The target is the antitoxin subunit of a toxin-antitoxin system from the Bacteroidota/Chlorobiota group of bacteria. Its site is mostly helical, mixing hydrophobic side chains with charged and polar ones, and the binder is a nanobody of 118 residues.

Target sequence: MSNGILINMFMDINESLDLIQKRFSKISSYSDFIINEDGLEKLDSISMRLQVIGETLKKISNSSPYFLEKYDEIEWKKIIGLRDIISHNYFDIDAEIIFDICENHIPNLSKAVSKILSEIKE

Starting nanobody: QVQLVEYGGGSVQAGGYLRLSCVASGSTIRGYTMGWYRQAPGKERELVASIDILSFEKYADSVKGRFTISRDNAKNTVYLQMNSLKPEDTAVYYCAAWRGSRRDLAYWGQGTQVTVSS

Structure prediction before any mutation:
């Protein structure tokens, strides 16, 4: 995979992480996702972005298998599991699962992706 | 409401191995961080290992490299493989389940005794 394609893929991941963090900033508990239409819209948006991140990381892993190994502060195989957090259809979204991911995994992933982008562009 | 039942405790000689399982009912464990705690007589209960919803694992320093936590969400079960057992691993082992970082709101099993003789 060319360096330019790899940069673009990480830029896409970073954009999705920024959107997730913006949407999650107003969420204090999993119930905030389900109490009204605004929360449900955030749940849907965040869930789609998480799935896109997982799919994009899988593509990077397949085409540049040694690149991710350089950034071993992230267990990439487990993060690629974001592909499978929701079912193959959108209607099985679990707000508690999405909340836990946003709270416990997204900040570290965002930090790692920012580091990768700063280093790969040098 | 999650009910947790531990299996697999027993007596074993030092250097041996045991595999604990924790079967959950009442709700799926998919949304829970799962953990194993232990408590020896006269000591405080301590977290031994935990595994979160993406299967990220954490271990107490005293068991790193010897114990492995795993989860099978389809079977609603969490495991603790304990290798190279030492007498100081003797304790009652408890399974626990909690959301995110809210350990004070955990559901607990009844515990299973592990005894390691020299």
């Amino acid at each position: 995979m060319s360096n330019g394609i790899l940069i673009n893929m990480f830029m896409d991941i970073n954009e999705s992480l920024d959107l997730i963090q913006k949407r999650f900033s107003k969420i204090s508990s999993y119930s905030d996702f389900i109490i009204n239409e605004d929360g449900l819209e955030k749940l849907d948006s965040i869930s789609m972005r998480l799935q896109v991140i997982g799919e994009t990381l899988k593509k990077i892993s397949n085409s540049s298998p040694y690149f991710l190994e350089k950034y071993d502060e992230i267990e990439w195989k487990k993060i690629i599991g974001l592909r499978d957090i929701i079912s193959h259809n959108y209607f099985d979204i679990d707000a508690e699962i999405i909340f836990d991911i946003c709270e416990n995994h997204i900040p570290n992933l965002s930090k790692a992706v920012s580091k990768i982008l700063s280093e790969i562009k040098e | 409401q999650v009910q947790l039942v531990e299996y697999g405790g027993g007596s074993v000689q030092a250097g041996g191995y045991l595999r604990l399982s924790c079967v959950a009912s009442g709700s799926t464990i998919r949304g829970y961080t799962m953990g194993w705690y232990r408590q020896a007589p006269g000591k405080e209960r301590e977290l031994v290992a935990s595994i979160d919803i993406l299967s990220f694992e954490k271990y107490a320093d005293s068991v790193k490299g010897r114990f492995t936590i795993s989860r099978d969400n389809a079977k609603n079960t969490v495991y603790l493989q304990m290798n190279s057992l030492k007498p100081e691993d003797t304790a009652v082992y408890y399974c626990a389940a909690w959301r995110g970082s809210r350990r004070d709101l955990a559901y607990w099993g009844q515990g299973t005794q592990v005894t390691v003789s020299s």

All structures and binding outcomes here come from computer prediction rather than experiment. Numbering runs sequentially along each chain, without an antibody scheme.

At the outset, the nanobody's CDR2 loop meets the target's Glu75, Lys78, Ile79, Leu82, Ile97 and His105, while CDR3 reaches Glu96. Each variant mutates the reference, the best design so far, and is compared with it.

What happens when the nanobody's Arg30 goes to Asn in CDR1 and Ile53 to Val in CDR2?

Prediction: Binding is stronger, and this variant becomes the reference. Val53 keeps isoleucine's contact with the target's Ile97 and adds Ile85, while neither residue at position 30 makes steady contact. The extra hydrophobic packing may help, but neither mutation is tested alone.

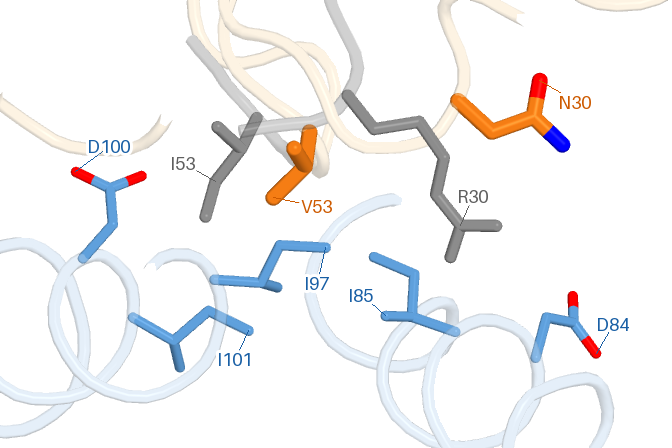
Ile53 to Val and Arg30 to Asn near the target's Ile85 and Ile97, with old side chains gray, new ones orange and target residues blue. Here and below, any dashes link polar atoms that lie close in one sampled model; the description keeps to bonds found in a majority of the models.

How does Asp52 to Pro in CDR2 fare?

Prediction: It scores far below the reference, with no reliable docking. Asp52 hydrogen-bonds to the target's His105, despite lying near the like-charged Asp100. Proline's side chain cannot make that bond and may also distort the loop.

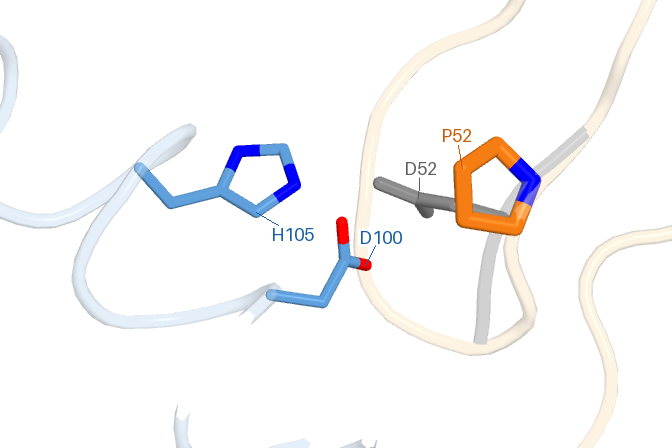
Asp52 to Pro, overlaid on the earlier pose, with the target's Asp100 and His105.

What about Gly31 to Pro in CDR1, Val53 to Phe in CDR2 and Gly100 to Asn in CDR3?

Prediction: The trio is beneficial and is carried forward. Pro31 rests against the target's Ile97, which glycine only grazed. The larger Phe53 covers Ile97, Asp100 and Ile101, though Ile85 drops from its contacts here. Asn100 turns a glancing contact into a hydrogen bond with Asp100, and the nanobody's Ser101 now engages Tyr30 and Glu96. Any of these could contribute.

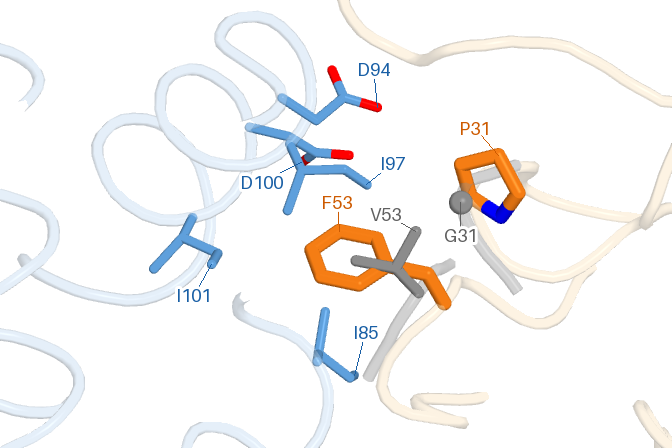
Val53 to Phe and Gly31 to Pro near the target's Ile97, Asp100 and Ile101.

What if all three loops change again, through Pro31 to Thr, Asp52 to Tyr and Arg99 to Lys?

Prediction: Binding is much weaker, and the nanobody's placement is uncertain. The mutations disturb packing on the target's Ile97, the bond to His105 and salt bridges to Asp94 and Glu96, respectively. Lysine keeps the charge but lacks arginine's broad hydrogen-bonding tip; its share of the loss is unknown.

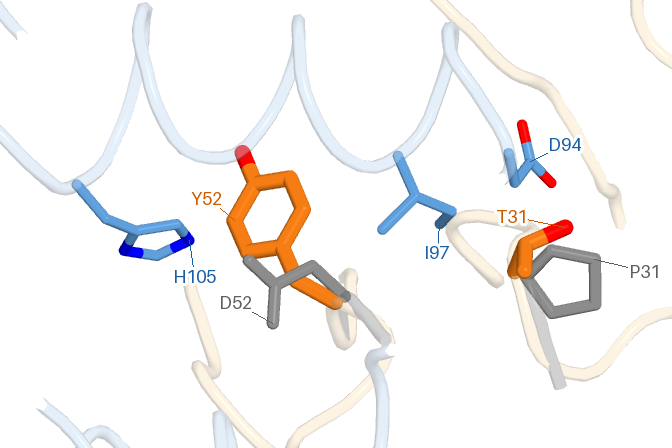
Asp52 to Tyr and Pro31 to Thr, overlaid on the earlier pose, with the target's Asp94, Ile97 and His105.

What does Ser101 to Arg do in CDR3?

Prediction: It is strongly deleterious, leaving no dependable pose. Serine sits against the target's Tyr30 and hydrogen-bonds to Glu96. Arginine's charge would suit glutamate, so its bulk is the likelier problem.

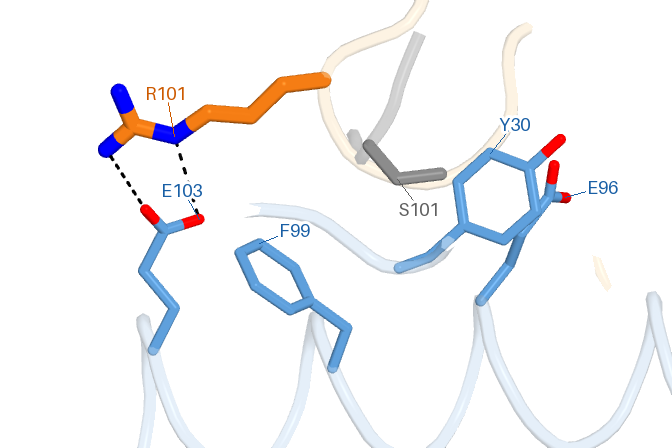
Ser101 to Arg beside the target's Tyr30, Glu96 and Phe99.

Next door, how does Asn100 to Pro compare?

Prediction: It scores below the reference. Proline packs against the target's Ile97 and Asp100 but loses asparagine's hydrogen bond to the latter. The nanobody's Ser101 and Asp52 lose their hydrogen bonds too, suggesting that packing cannot replace this polar network.

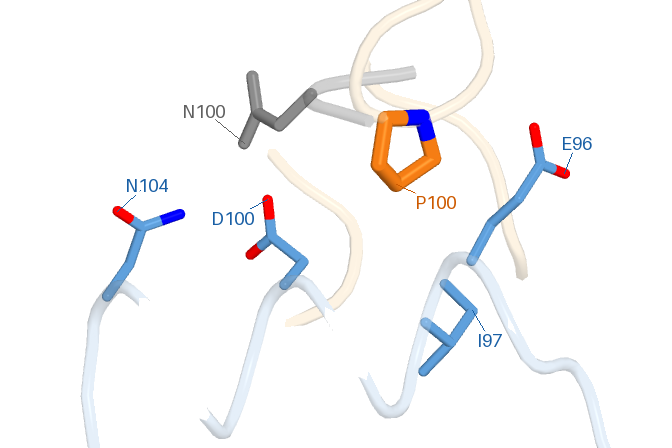
Asn100 to Pro with the target's Glu96, Ile97 and Asp100.

Further along CDR3, what is the effect of Arg103 to Pro?

Prediction: Binding is stronger, and Pro103 joins the reference. Neither residue steadily touches the target, so contacts do not explain the gain. Proline might stiffen the loop in a useful shape.

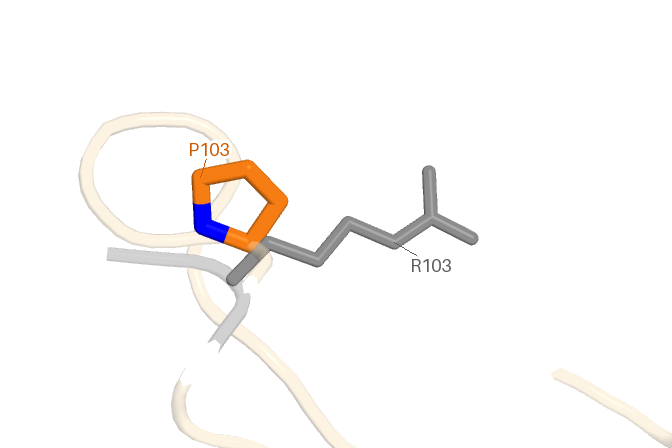
Arg103 to Pro, with no target residue close enough to draw.

How does CDR3 respond to Arg99 to Asn?

Prediction: The variant falls far below the reference. Asparagine hydrogen-bonds to the target's Glu96 but forfeits the salt bridges to it and Asp94. The nanobody's Ser101 shifts its bond to Glu96's backbone, Arg102 gains one to Tyr30, and Glu57 loses its salt bridge to Lys78. This acidic patch seems to favor a long, positive partner.

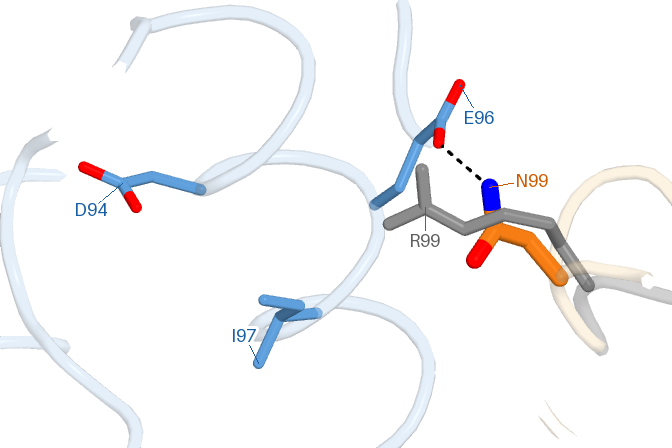
Arg99 to Asn facing the target's Asp94 and Glu96.

Back in CDR2, what comes of Phe56 to Leu?

Prediction: Binding is far weaker, with no well-defined complex. Phe56 spans the target's Glu75, Lys78, Ile79 and His105. Leucine is also hydrophobic, but probably cannot cover that surface as a flat ring does.

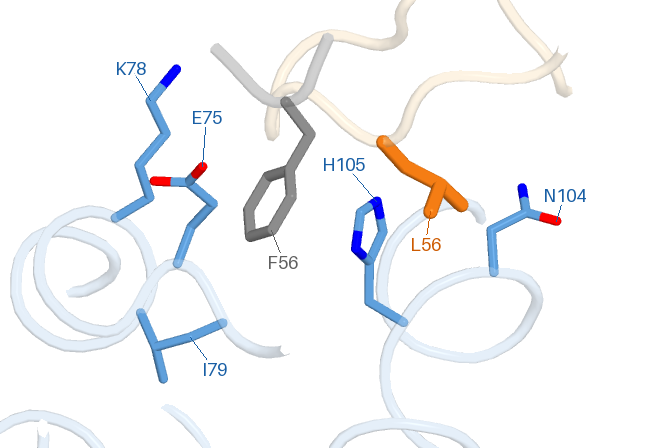
Phe56 to Leu among the target's Glu75, Lys78, Ile79 and His105.

What about reversing a CDR2 charge with Glu57 to Lys?

Prediction: This is highly deleterious. The salt bridge to the target's Lys78 disappears, and Lys57 finds no lasting partner, plausibly because the positive charges repel. The nanobody's Leu54 also slips off Ile85.

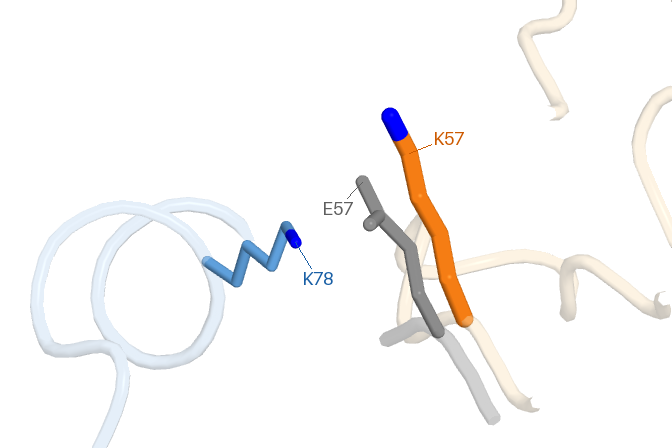
Glu57 to Lys with the target's Lys78.

How do Leu54 to Glu and Glu57 to Gln fare together in CDR2?

Prediction: They score far below the reference, and the docking is unreliable. Leu54 normally nestles against the target's Leu82, Ile85 and His105, a largely greasy spot ill suited to a charge. Glutamine, meanwhile, cannot form a salt bridge with Lys78. Either mutation could be responsible.

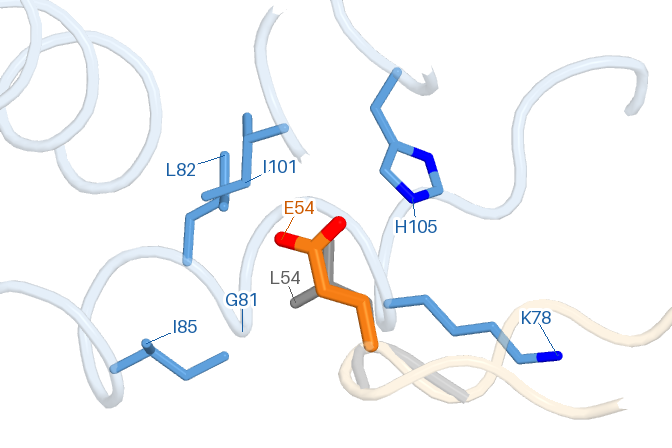
Leu54 to Glu, overlaid on the earlier pose, near the target's Leu82, Ile85 and His105.

And Leu54 to Met on its own?

Prediction: Binding is weaker. Methionine keeps leucine's contacts and adds the target's Ile79, but hydrogen bonds vanish from the nanobody's Asp52 to His105 and from Ser55 to Lys78. The longer side chain may nudge CDR2 out of position.

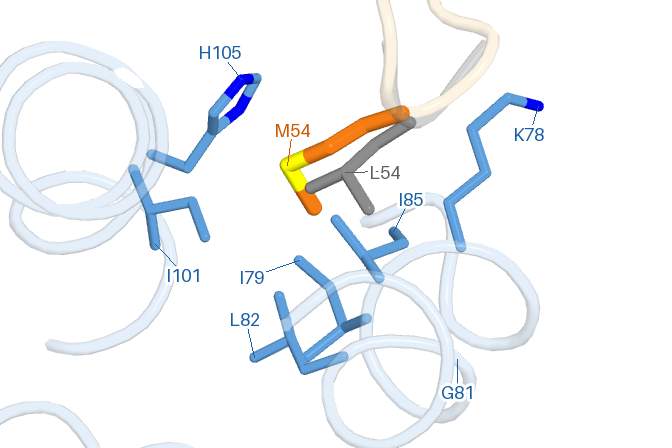
Leu54 to Met among the target's Ile79, Leu82, Ile85 and His105.

What happens with Asp52 to Pro alongside Leu54 to Phe?

Prediction: The pair is strongly deleterious, and no convincing pose emerges. Proline again removes the side chain that bonds to the target's His105. It was very costly alone, so we learn little about how phenylalanine fits against Leu82 and Ile85.

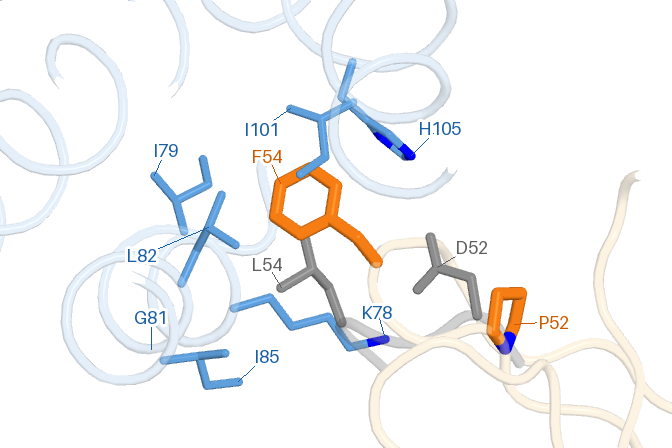
Leu54 to Phe and Asp52 to Pro, with the target's Leu82, Ile85 and His105.

How about Phe53 to Val, Asn100 to Lys and Ser101 to Thr?

Prediction: Binding is much weaker, with the pose unresolved. The reference's Phe53 covers the target's Ile85, Ile97, Asp100 and Ile101, more than valine reached earlier. Lysine and threonine alter the hydrogen-bonding partners of Asp100 and Glu96, and their extra bulk may crowd CDR3. These effects cannot be separated.

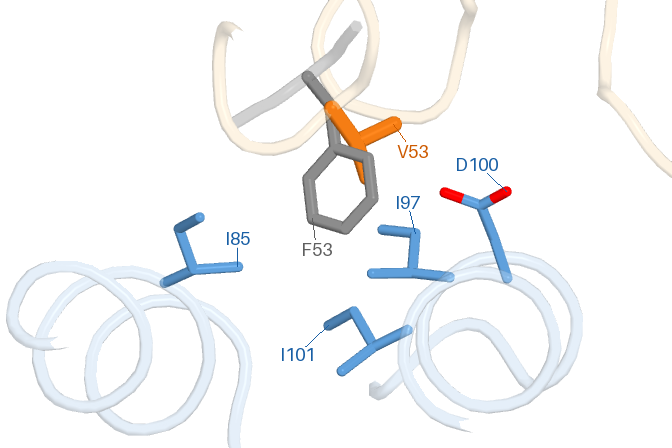
Phe53 to Val with the target's Ile85, Ile97, Asp100 and Ile101.

What do Asp52 to Tyr and Phe56 to Tyr do to CDR2?

Prediction: The variant lands far below the reference and has no trustworthy placement. Tyr52 swaps the small partner of the target's His105 for a bulky ring, while Tyr56 adds a hydroxyl to the ring beside Ile79. Both Tyr52 variants score poorly, but each carries other mutations.

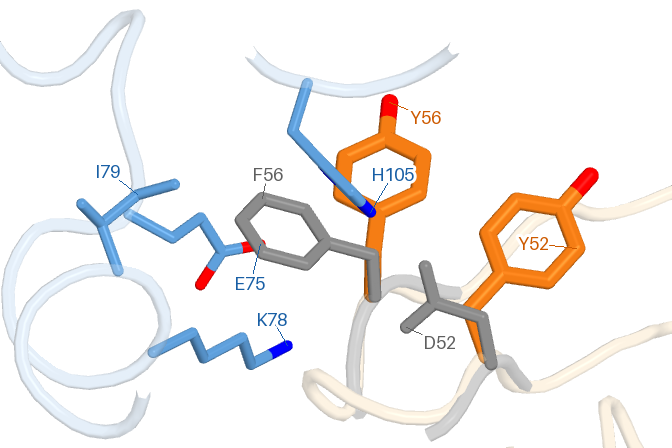
Phe56 to Tyr and Asp52 to Tyr, overlaid on the earlier pose, near the target's Lys78, Ile79 and His105.

What if the tyrosines come through Phe53 to Tyr and Leu54 to Tyr instead?

Prediction: They are highly deleterious together, giving no credible docking. The original residues cover the target's hydrophobic Leu82, Ile85, Ile97 and Ile101. Added bulk or buried hydroxyls could disrupt that fit.

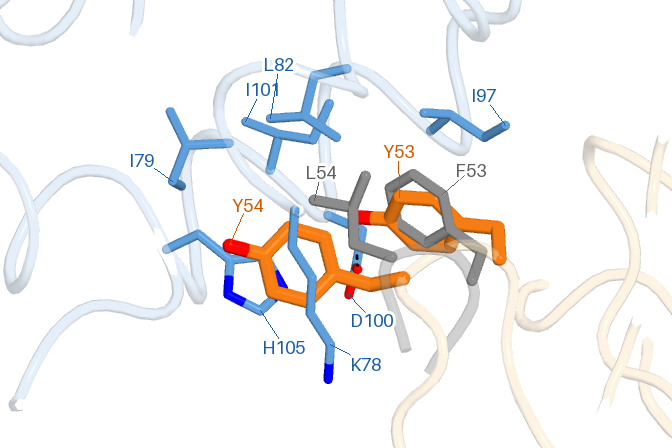
Phe53 to Tyr and Leu54 to Tyr near the target's Leu82, Ile97 and Ile101.

In CDR3, what follows from Arg99 to Tyr, Asn100 to Lys and Ser101 to Leu?

Prediction: Binding is far weaker, and the binding geometry is unclear. Tyrosine cannot form salt bridges with the target's Asp94 and Glu96, and leucine lacks serine's hydroxyl for Glu96. Lysine could in principle pair with Asp100, but does not rescue this combination.

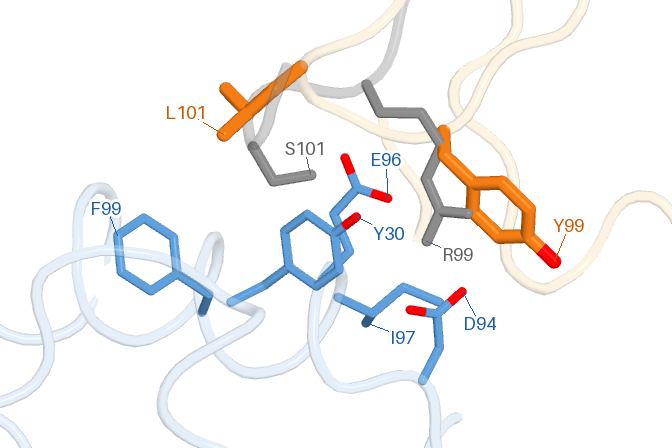
Ser101 to Leu and Arg99 to Tyr by the target's Tyr30, Asp94 and Glu96.

How do Asn30 to Arg, Phe53 to Ile and Asn100 to Pro compare?

Prediction: They score far below the reference. Position 30 still has no steady contact, Ile53 retains only the target's Ile97, and Pro100 touches Asp100 without a hydrogen bond. The nanobody's Arg102 also loses its packing on Tyr30 and its salt bridge to Glu96. Reduced coverage at position 53 may compound the cost seen earlier with Pro100.

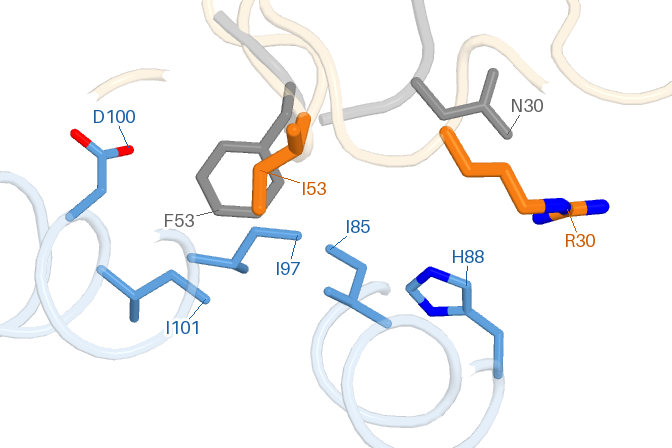
Phe53 to Ile and Asn30 to Arg, with the target's Ile85, Ile97 and Ile101.

The best design is therefore the reference that gained Pro103. Relative to the start, it carries Arg30 to Asn, Gly31 to Pro, Ile53 to Phe, Gly100 to Asn and Arg103 to Pro. Its predicted binding is much stronger, with moderate confidence in the modelled interface.

Final nanobody: QVQLVEYGGGSVQAGGYLRLSCVASGSTINPYTMGWYRQAPGKERELVASIDFLSFEKYADSVKGRFTISRDNAKNTVYLQMNSLKPEDTAVYYCAAWRNSRPDLAYWGQGTQVTVSS

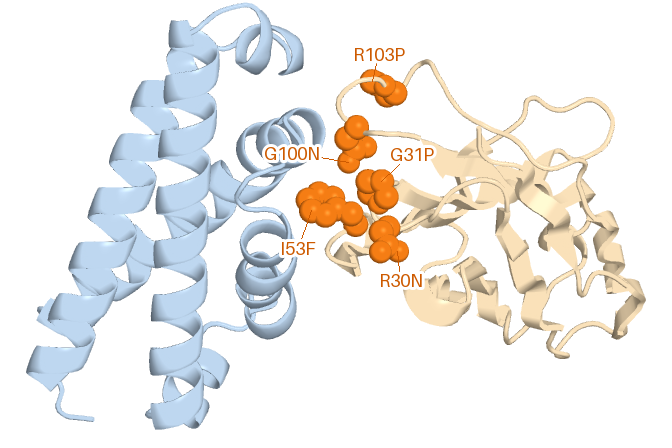
The final complex, with the target pale blue, the nanobody pale orange and side chains that differ from the start as orange spheres.

For this target, the predictions favor a hydrophobic center with well-matched polar edges. The nanobody's Phe53, Leu54 and Phe56 cover the target's Ile79, Leu82, Ile85, Ile97 and Ile101, with Pro31 also resting on Ile97. Around them, Asp52 bonds to His105, the Ser55 backbone and acidic Glu57 hold Lys78, and Asn100 bonds to Asp100. Positive Arg99 and Arg102 and small, polar Ser101 serve the target's Asp94, Glu96 and Tyr30, while proline at 103 is favored without direct contact.

They disfavor proline at 52 or 100, leucine at 56, a long side chain at 101, and losing the matched charges at 57 and 99. Even a hydrophobic swap at 54 is predicted to be deleterious when its extra packing comes with lost hydrogen bonds nearby.